# Designing a minibinder against a Pseudomonas FHA domain protein

A tryptophan on one of the target's strands is the landmark of this site, with arginine-bearing loops and a hydrophobic helical stretch around it. The target is an FHA domain-containing protein from Pseudomonas, possibly just one domain of it, and the binder has 73 residues. No experiment stands behind these structures or outcomes; all are computed predictions.

Target: MTAIRKLLGGPIVALFLRPLRAIVARLALPSLLHGVRLDGETPDGRAIHIDLLRAELYHGIALGGEPGESGRVIVAGRAAAHPVTLRLKGRALYVRCEGSGKAASLNARRLQAYRHERVSHGDWLCLEGSVLRLTFY

Starting binder: DTVIIDRANPDTLEFDGETYRVKKAQPPQDDGSFAVKAVNASDPTDAIVIPLDKMRAELSDDGKKVILRPLDQ

Modelled complex:
Amino acid sequence: MTAIRKLLGGPIVALFLRPLRAIVARLALPSLLHGVRLDGETPDGRAIHIDLLRAELYHGIALGGEPGESGRVIVAGRAAAHPVTLRLKGRALYVRCEGSGKAASLNARRLQAYRHERVSHGDWLCLEGSVLRLTFY
Amino acid sequence: DTVIIDRANPDTLEFDGETYRVKKAQPPQDDGSFAVKAVNASDPTDAIVIPLDKMRAELSDDGKKVILRPLDQ
């Protein structure tokens, strides 16, 4: 038992023992009815808790941009070289990186410059060392 | 889009051709989510979260590595 745990590694042991609940949770995802909650932390560990309403998301929200830009700007420790935008179109939420480089990722996938990527409930957005979980309500 | 973990050194992982150091892992939650936060060893402003509940895990042919791919691949 101890040798098997050592071979699998401490932080990743849960990968091989996934509970059946993970499958059920994926099947019953919340819809975006009212808004999106952002929960996370900055690189220095400060908590981030932000609610974004549907109307704000239809207008568009800049993350990591300079204050005074169009839409609501969320400061995550420092201004990003290239902000990302969250925008609701119809019933689907999208994220787009406003520049090239590895400024941001969604669920361990690098965001491609200027491409809209669909965002799902429970997704993780990482920007300039800050990590944010997006949940729909 | 592929994450590779060396079983002999599980506190690091490879993503996008670069080495990341695991900073935080949470156990599976009641909603089925569980994730690993990692930071690029060469760039502390480059952090990623690996959502294990959205990944498929395989062993490499020699059994020395764990390979994670998104479930939609």

Each mutant is built on, and compared with, the best design so far. Residues are the binder's unless assigned to the target.

## Glu18→Leu and Tyr20→Trp

Glu18 grazes target Lys102, and its strand neighbor Tyr20 hydrogen-bonds to target Arg110. Do Glu18→Leu and Tyr20→Trp cost us any binding?

Yes, predicted binding falls sharply, and no reliable pose emerges. Losing a carboxylate and a hydroxyl beside positive residues may be responsible.

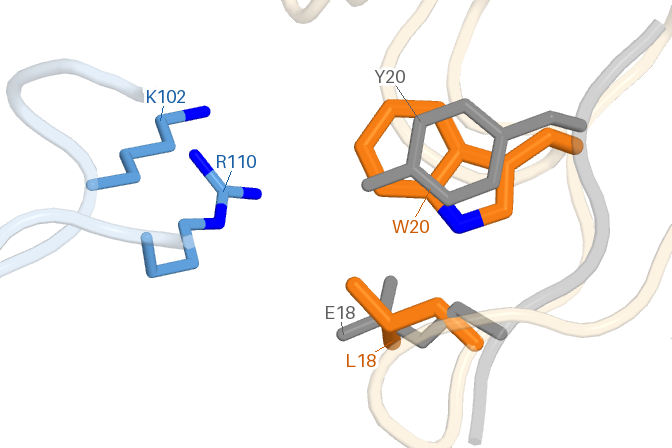
Glu18→Leu and Tyr20→Trp with target Lys102 and Arg110, old side chains in gray, new in orange and target residues in blue. The close-ups each come from a single predicted structure, whose polar contacts are dashed; the text follows the consensus of the predictions, so the two can differ.

## Pro10→Glu and Gln26→Pro

Neither loop residue keeps a steady hold on the target. Would you estimate that Pro10→Glu with Gln26→Pro improves, impairs or maintains binding?

It likely improves it, and we carry both forward. Pro26 settles against target Trp124, while Glu10 finds no lasting partner. Proline rings pack well on aromatic faces, though either substitution could supply the gain.

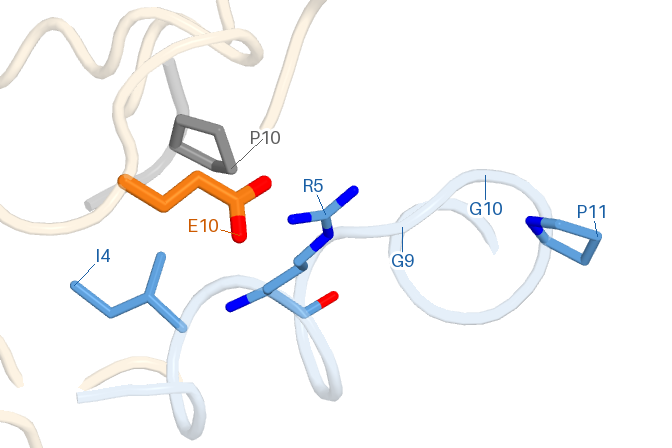
Pro10→Glu with target Gly9, Gly10 and Pro11.

## Met55→Arg

Met55, on a strand, brushes target Phe16. Any binding penalty from Met55→Arg?

Yes, a heavy predicted penalty. The binder shifts, forming a backbone hydrogen bond between Arg55 and target Arg18 but losing Lys37's salt bridge to target Glu41. A charge may sit poorly beside this hydrophobic patch.

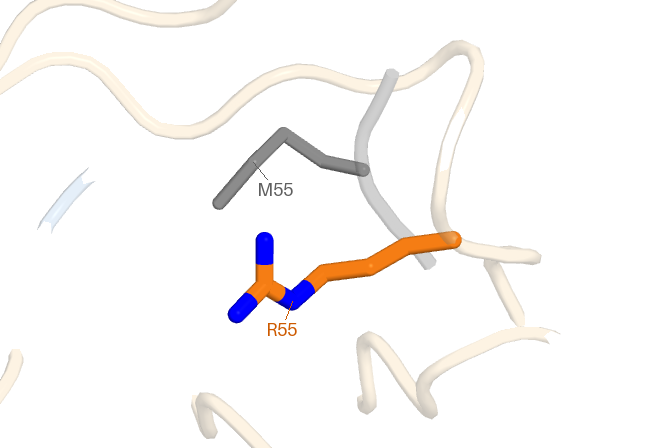
Met55→Arg, with no target residue near enough to draw.

## Ile5→Asn and Arg56→Gln

Both strand residues lack steady target contacts. For binding, is Ile5→Asn with Arg56→Gln an upgrade or a downgrade?

A major predicted downgrade, with no dependable pose. Contacts do not explain it; perhaps asparagine weakens the binder's own fold.

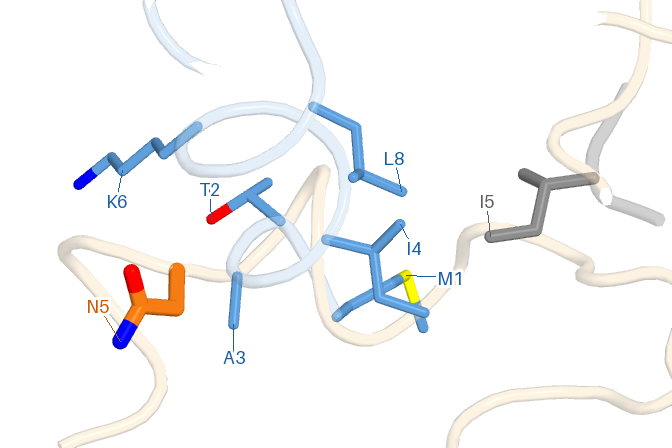
Ile5→Asn, laid onto the earlier pose, with target Ile4, Lys6 and Leu8.

## Phe15→Lys and Ile48→Leu

Phe15 lies against target Ala108 and Arg110, while Ile48 skims target Ser105, Arg110 and Cys126. Can we order Phe15→Lys with Ile48→Leu without worrying about binding?

No, binding likely drops steeply, and the placement becomes uncertain. Lysine could repel the arginine, though leucine may share the blame.

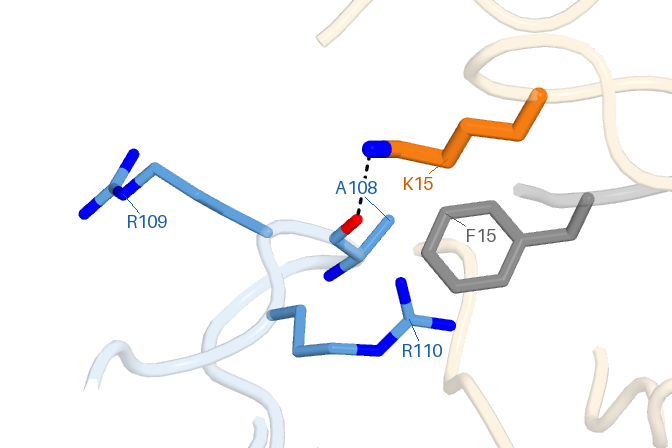
Phe15→Lys with target Ala108, Arg109 and Arg110.

## Glu10→Ile and Gln29→Met

Glu10 has no steady partner, and Gln29 just reaches target Trp124. Do Glu10→Ile and Gln29→Met cost us anything?

Yes, much of the predicted binding, along with any trustworthy pose. These loops may prefer polar residues, but the contacts offer little explanation.

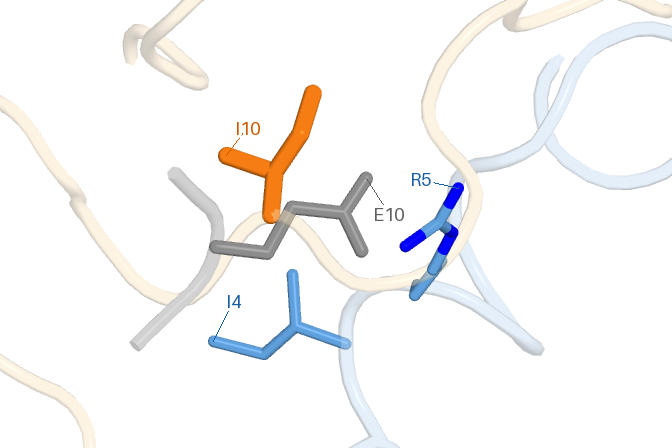
Glu10→Ile, laid onto the earlier pose, with target Ile4 and Arg5.

## Phe34→Tyr

Loop residue Phe34 currently makes no consistent target contact. What do you expect Phe34→Tyr to do to binding?

It likely maintains it, and we keep phenylalanine. Tyrosine rests on target Leu15 and Arg18 and hydrogen-bonds to the latter, but extra contacts need not bring a gain.

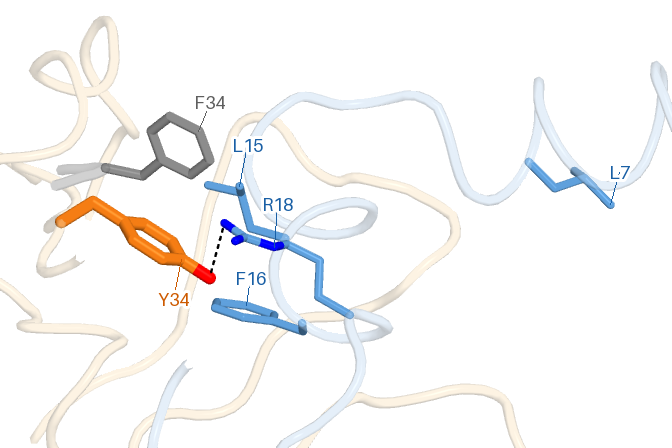
Phe34→Tyr with target Leu15, Phe16 and Arg18.

## Asp46→Asn and Ile48→Leu

Asp46 forms a salt bridge with target Arg110, which Ile48, on the same strand, lightly touches. Any penalty from Asp46→Asn with Ile48→Leu?

Yes, a large one in the prediction. Leu48 meets target Ala108, but the bridge disappears, as does Val49's backbone hydrogen bond to that alanine. The missing charge may have helped position this strand.

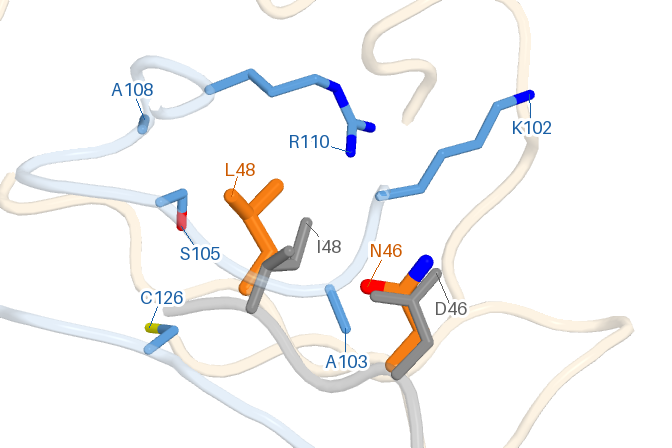
Asp46→Asn and Ile48→Leu with target Ser105, Ala108, Arg110 and Cys126.

## Asp46→Asn and Ala47→Leu

Next to Asp46 and its bridge to target Arg110, Ala47 nestles against target Gly129. Is Asp46→Asn with Ala47→Leu an upgrade or a downgrade?

A severe predicted downgrade, without a settled pose. Lost charge, crowding by leucine, or both could account for it.

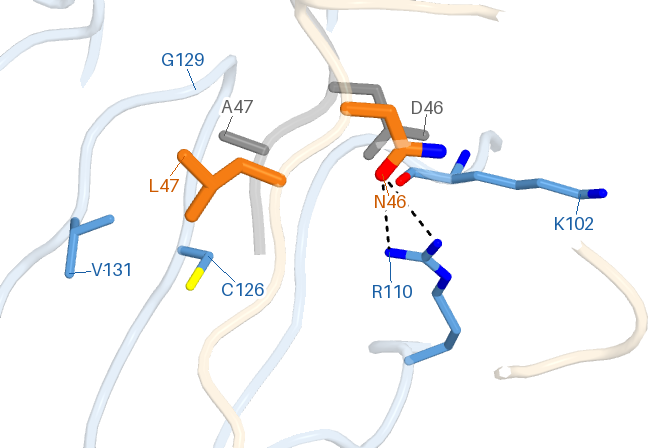
Asp46→Asn and Ala47→Leu with target Arg110, Gly129 and Val131.

## Asp16→Glu

Asp16 also pairs with target Arg110, from a loop. Can we safely order Asp16→Glu?

No, binding likely drops. Glutamate keeps the salt bridge and adds packing on the arginine, so contacts do not explain the loss. The loop may prefer the shorter side chain.

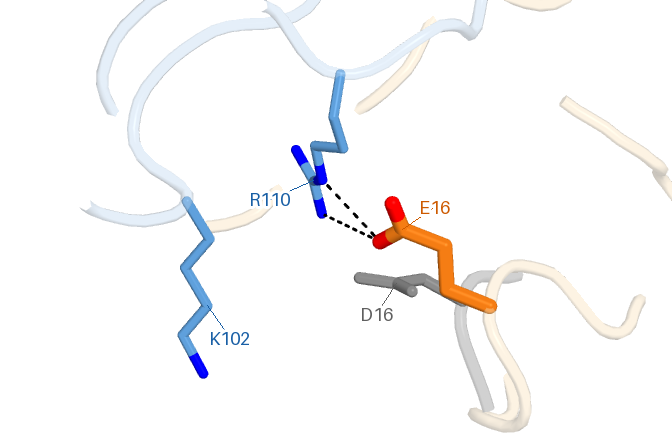
Asp16→Glu with target Lys102 and Arg110.

## Asp1→Leu and Ser33→Glu

Asp1 leans on target Arg109 and hydrogen-bonds to target Arg110's backbone; Ser33 grazes target Arg133. Do Asp1→Leu and Ser33→Glu cost us binding?

No, predicted binding holds, though neither is kept. Leu1 only skims target Ala108 and Arg110, while Glu33 forms a salt bridge with target Arg133. A loss and a gain may cancel.

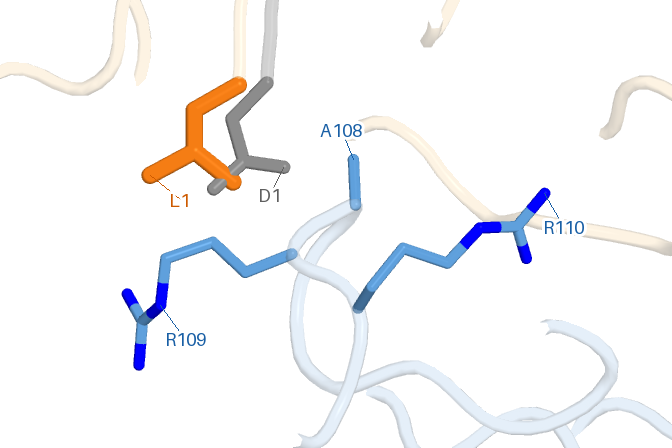
Asp1→Leu with target Ala108, Arg109 and Arg110.

## Asp1→Lys

Asp1 still sits by target Arg109 and Arg110. Would you estimate that Asp1→Lys improves, impairs or maintains binding?

It likely impairs it badly, leaving no credible pose. Since the mutant carrying neutral leucine held up, repulsion from the arginines seems likelier than a strict need for aspartate.

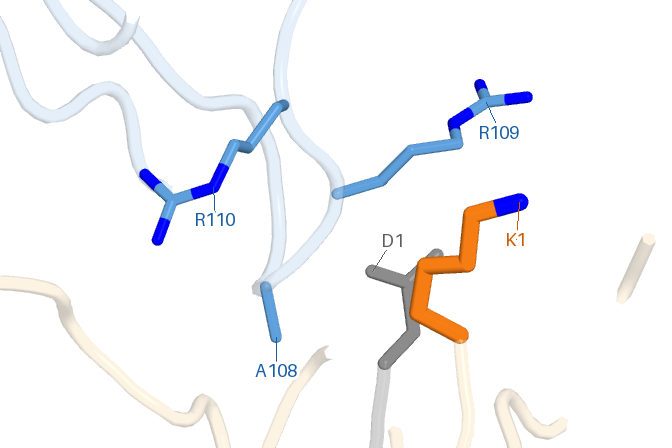
Asp1→Lys with target Ala108, Arg109 and Arg110.

## Glu10→Asp

Glu10 remains without a steady target contact. Any penalty from Glu10→Asp?

Yes, a predicted penalty. Aspartate finds no partner either, but the binder moves, gaining contacts around the target's helical stretch and losing those with target Glu41, Arg109 and Gly129. Side-chain length may affect the loop's shape.

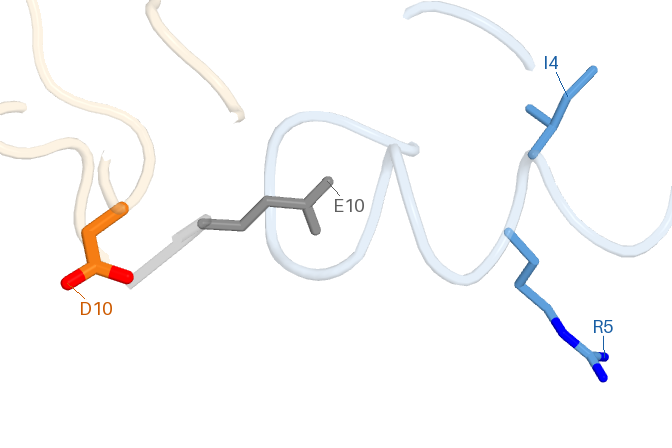
Glu10→Asp with target Ile4 and Arg5.

## Asp11→Met and Asp46→Tyr

Asp11 has no regular target partner, whereas Asp46 bridges to target Arg110. Is Asp11→Met with Asp46→Tyr an upgrade or a downgrade?

A steep predicted downgrade. Met11 gains nothing, and Tyr46 merely brushes target Arg78, Glu128 and Gly129. The pose shifts, Phe15 and Tyr20 release target Arg110, and Val49 loses its backbone hydrogen bond, suggesting that these contacts depend on one another.

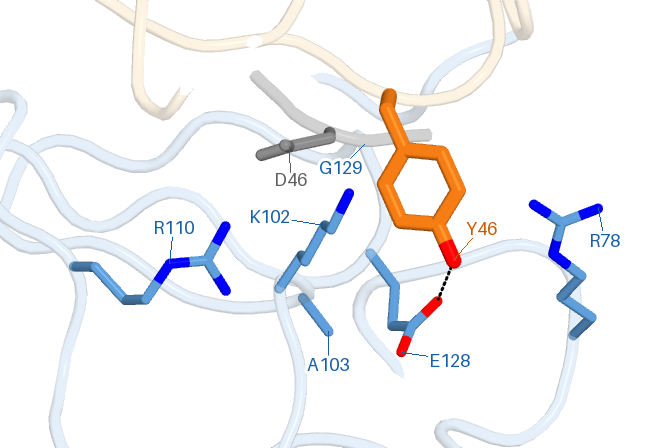
Asp46→Tyr with target Arg78, Arg110, Glu128 and Gly129.

## Ser33→Thr

Ser33 makes only glancing contact with target Arg133. Can we order Ser33→Thr without fear of losing binding?

Yes, predicted binding improves, and threonine stays. Its contact is just as faint, so the interface offers no explanation; the branched side chain may steady the loop.

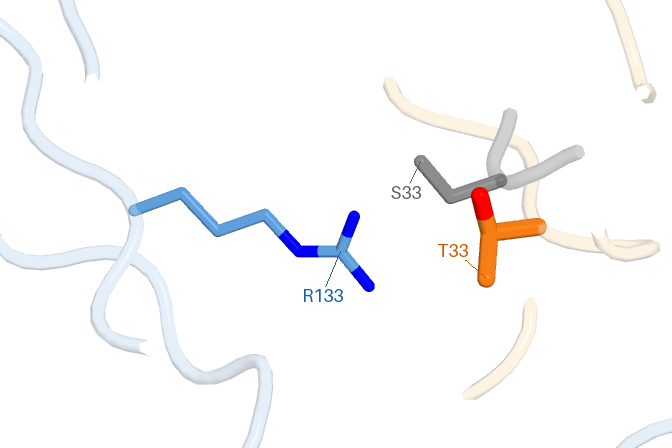
Ser33→Thr with target Arg133.

## Ala47→Glu and Leu71→Tyr

Ala47 fits against target Gly129, and Leu71 now has no steady contact. Do Ala47→Glu and Leu71→Tyr cost us anything?

Yes, predicted binding falls a long way, and the pose is unresolved. As with leucine earlier, position 47 may lack room, although neither replacement is tested alone.

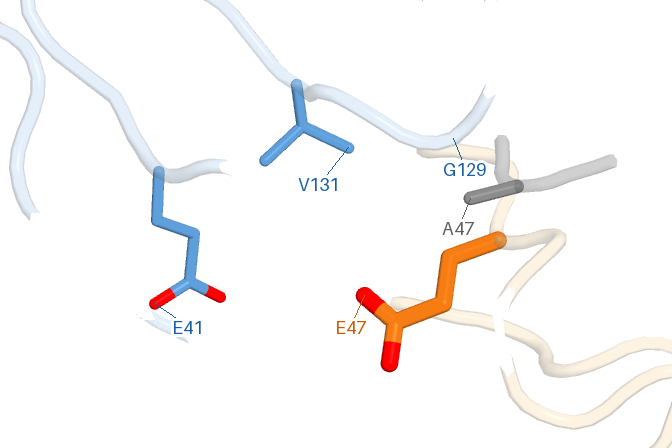
Ala47→Glu, laid onto the earlier pose, with target Glu41, Gly129 and Val131.

## Asp46→Tyr and Ala57→Glu

Asp46 pairs with target Arg110, while Ala57 has no lasting target contact. What is your estimate for Asp46→Tyr with Ala57→Glu?

It likely impairs binding greatly. Tyr46 rests on target Ala103 and Glu57 grazes target Phe16, while Phe15, Tyr20 and Val49 lose the same contacts as in the earlier Tyr46 mutant. The repetition points toward position 46.

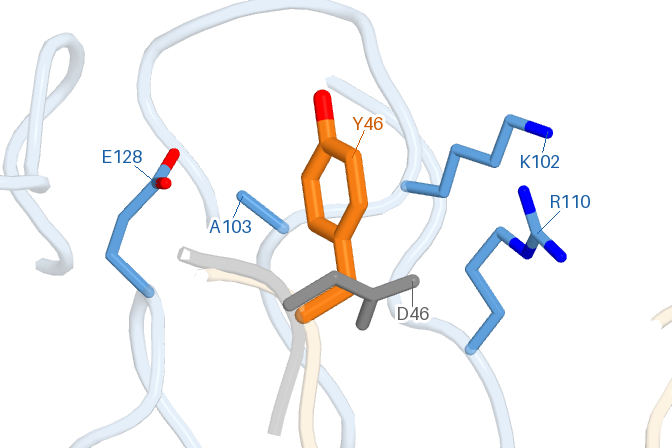
Asp46→Tyr with target Lys102, Ala103, Arg110 and Glu128.

## Val22→Ile and Leu52→Ala

Strand residue Val22 has no steady target contact, and loop residue Leu52 lies on target Leu15. Any penalty from Val22→Ile with Leu52→Ala?

None; the prediction gives a bonus, and both are kept. Ile22 reaches target Ile12, and Ala52, Ile5 and Phe34 gather around target Phe16, although Asp16 loses its salt bridge. Together, the substitutions may let the hydrophobic helix seat more snugly.

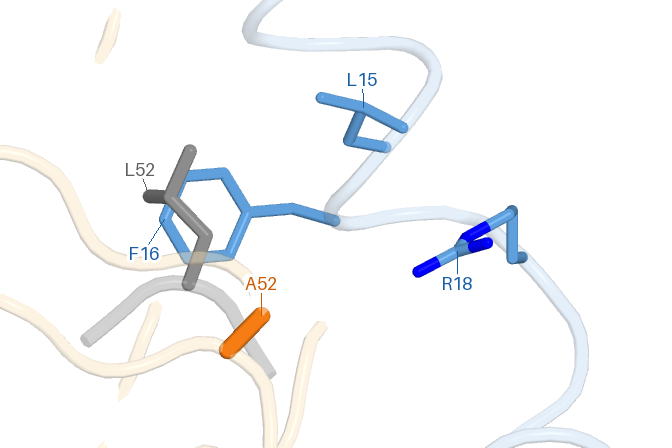
Leu52→Ala with target Leu15, Phe16 and Arg18.

## Val49→Ala and Pro70→Phe

Val49 hydrogen-bonds backbone to backbone with target Ala108 and covers target Trp124, Cys126 and Val131. Pro70 skims target Asn107, Ala108 and Arg109. Is Val49→Ala with Pro70→Phe an upgrade or a downgrade?

A large predicted downgrade. Ala49 keeps the hydrogen bond and the tryptophan but leaves the cysteine and valine. Phe70 presses on target Ala108 and Arg109, and Asp1 loses its contacts. An underfilled patch and a crowded loop could both contribute.

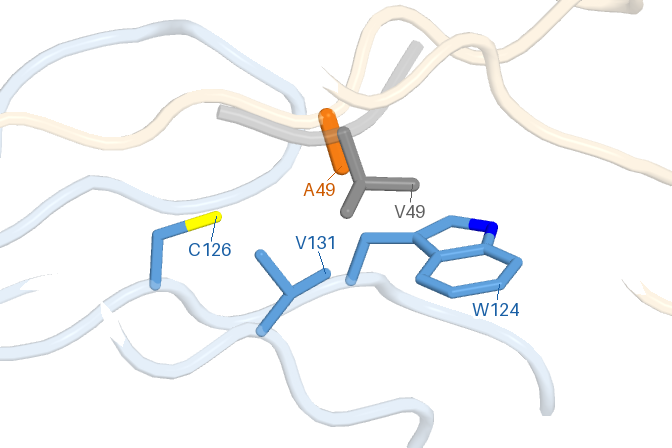
Val49→Ala with target Trp124, Cys126 and Val131.

## What this target wants

The best design carries Pro10→Glu, Val22→Ile, Gln26→Pro, Ser33→Thr and Leu52→Ala. Its predicted binding is far better than the starting design's, with a confidently modelled interface.

Final binder: DTVIIDRANEDTLEFDGETYRIKKAPPPQDDGTFAVKAVNASDPTDAIVIPADKMRAELSDDGKKVILRPLDQ

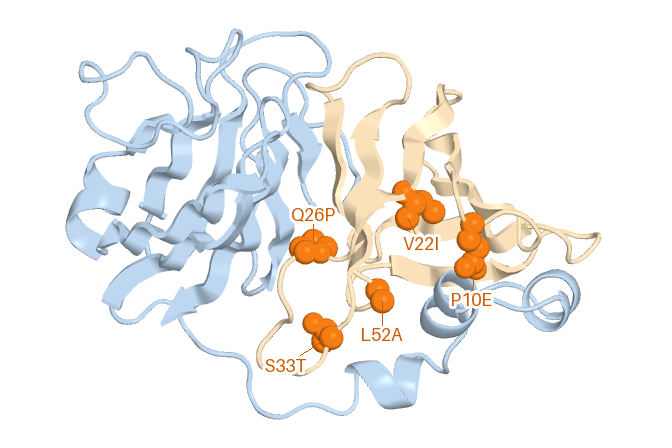
The final complex, with the target pale blue, the binder pale orange and the side chains that differ from the start as orange spheres.

Around target Arg110, the predictions favor an acid at 46, aromatic packing from Phe15 and a hydrogen bond from Tyr20. Every mutant lacking Asp46 fares far worse, though each carries a second substitution. The neighboring strand positions appear to suit a small Ala47 and a branched Val49, which joins Pro26, Ala35 and Pro51 on target Trp124.

The target's helical stretch is met by hydrophobic Ile5, Ile22, Phe34 and Val66, with a small Ala52 beside target Phe16. In the final model, Glu10 hydrogen-bonds to the backbone of target Gly10, Ile12 and Val13. Salt bridges complete the interface, from Glu18, Asp31, Lys37 and Lys54 to target Lys102, Arg133, Glu41 and Asp123 respectively.

The predictions argue against lysine at 1, arginine at 55 and, less certainly, bulk at 47. Even swapping one acid for the other at 10 or 16 lowers predicted binding, so matching charge alone is not enough.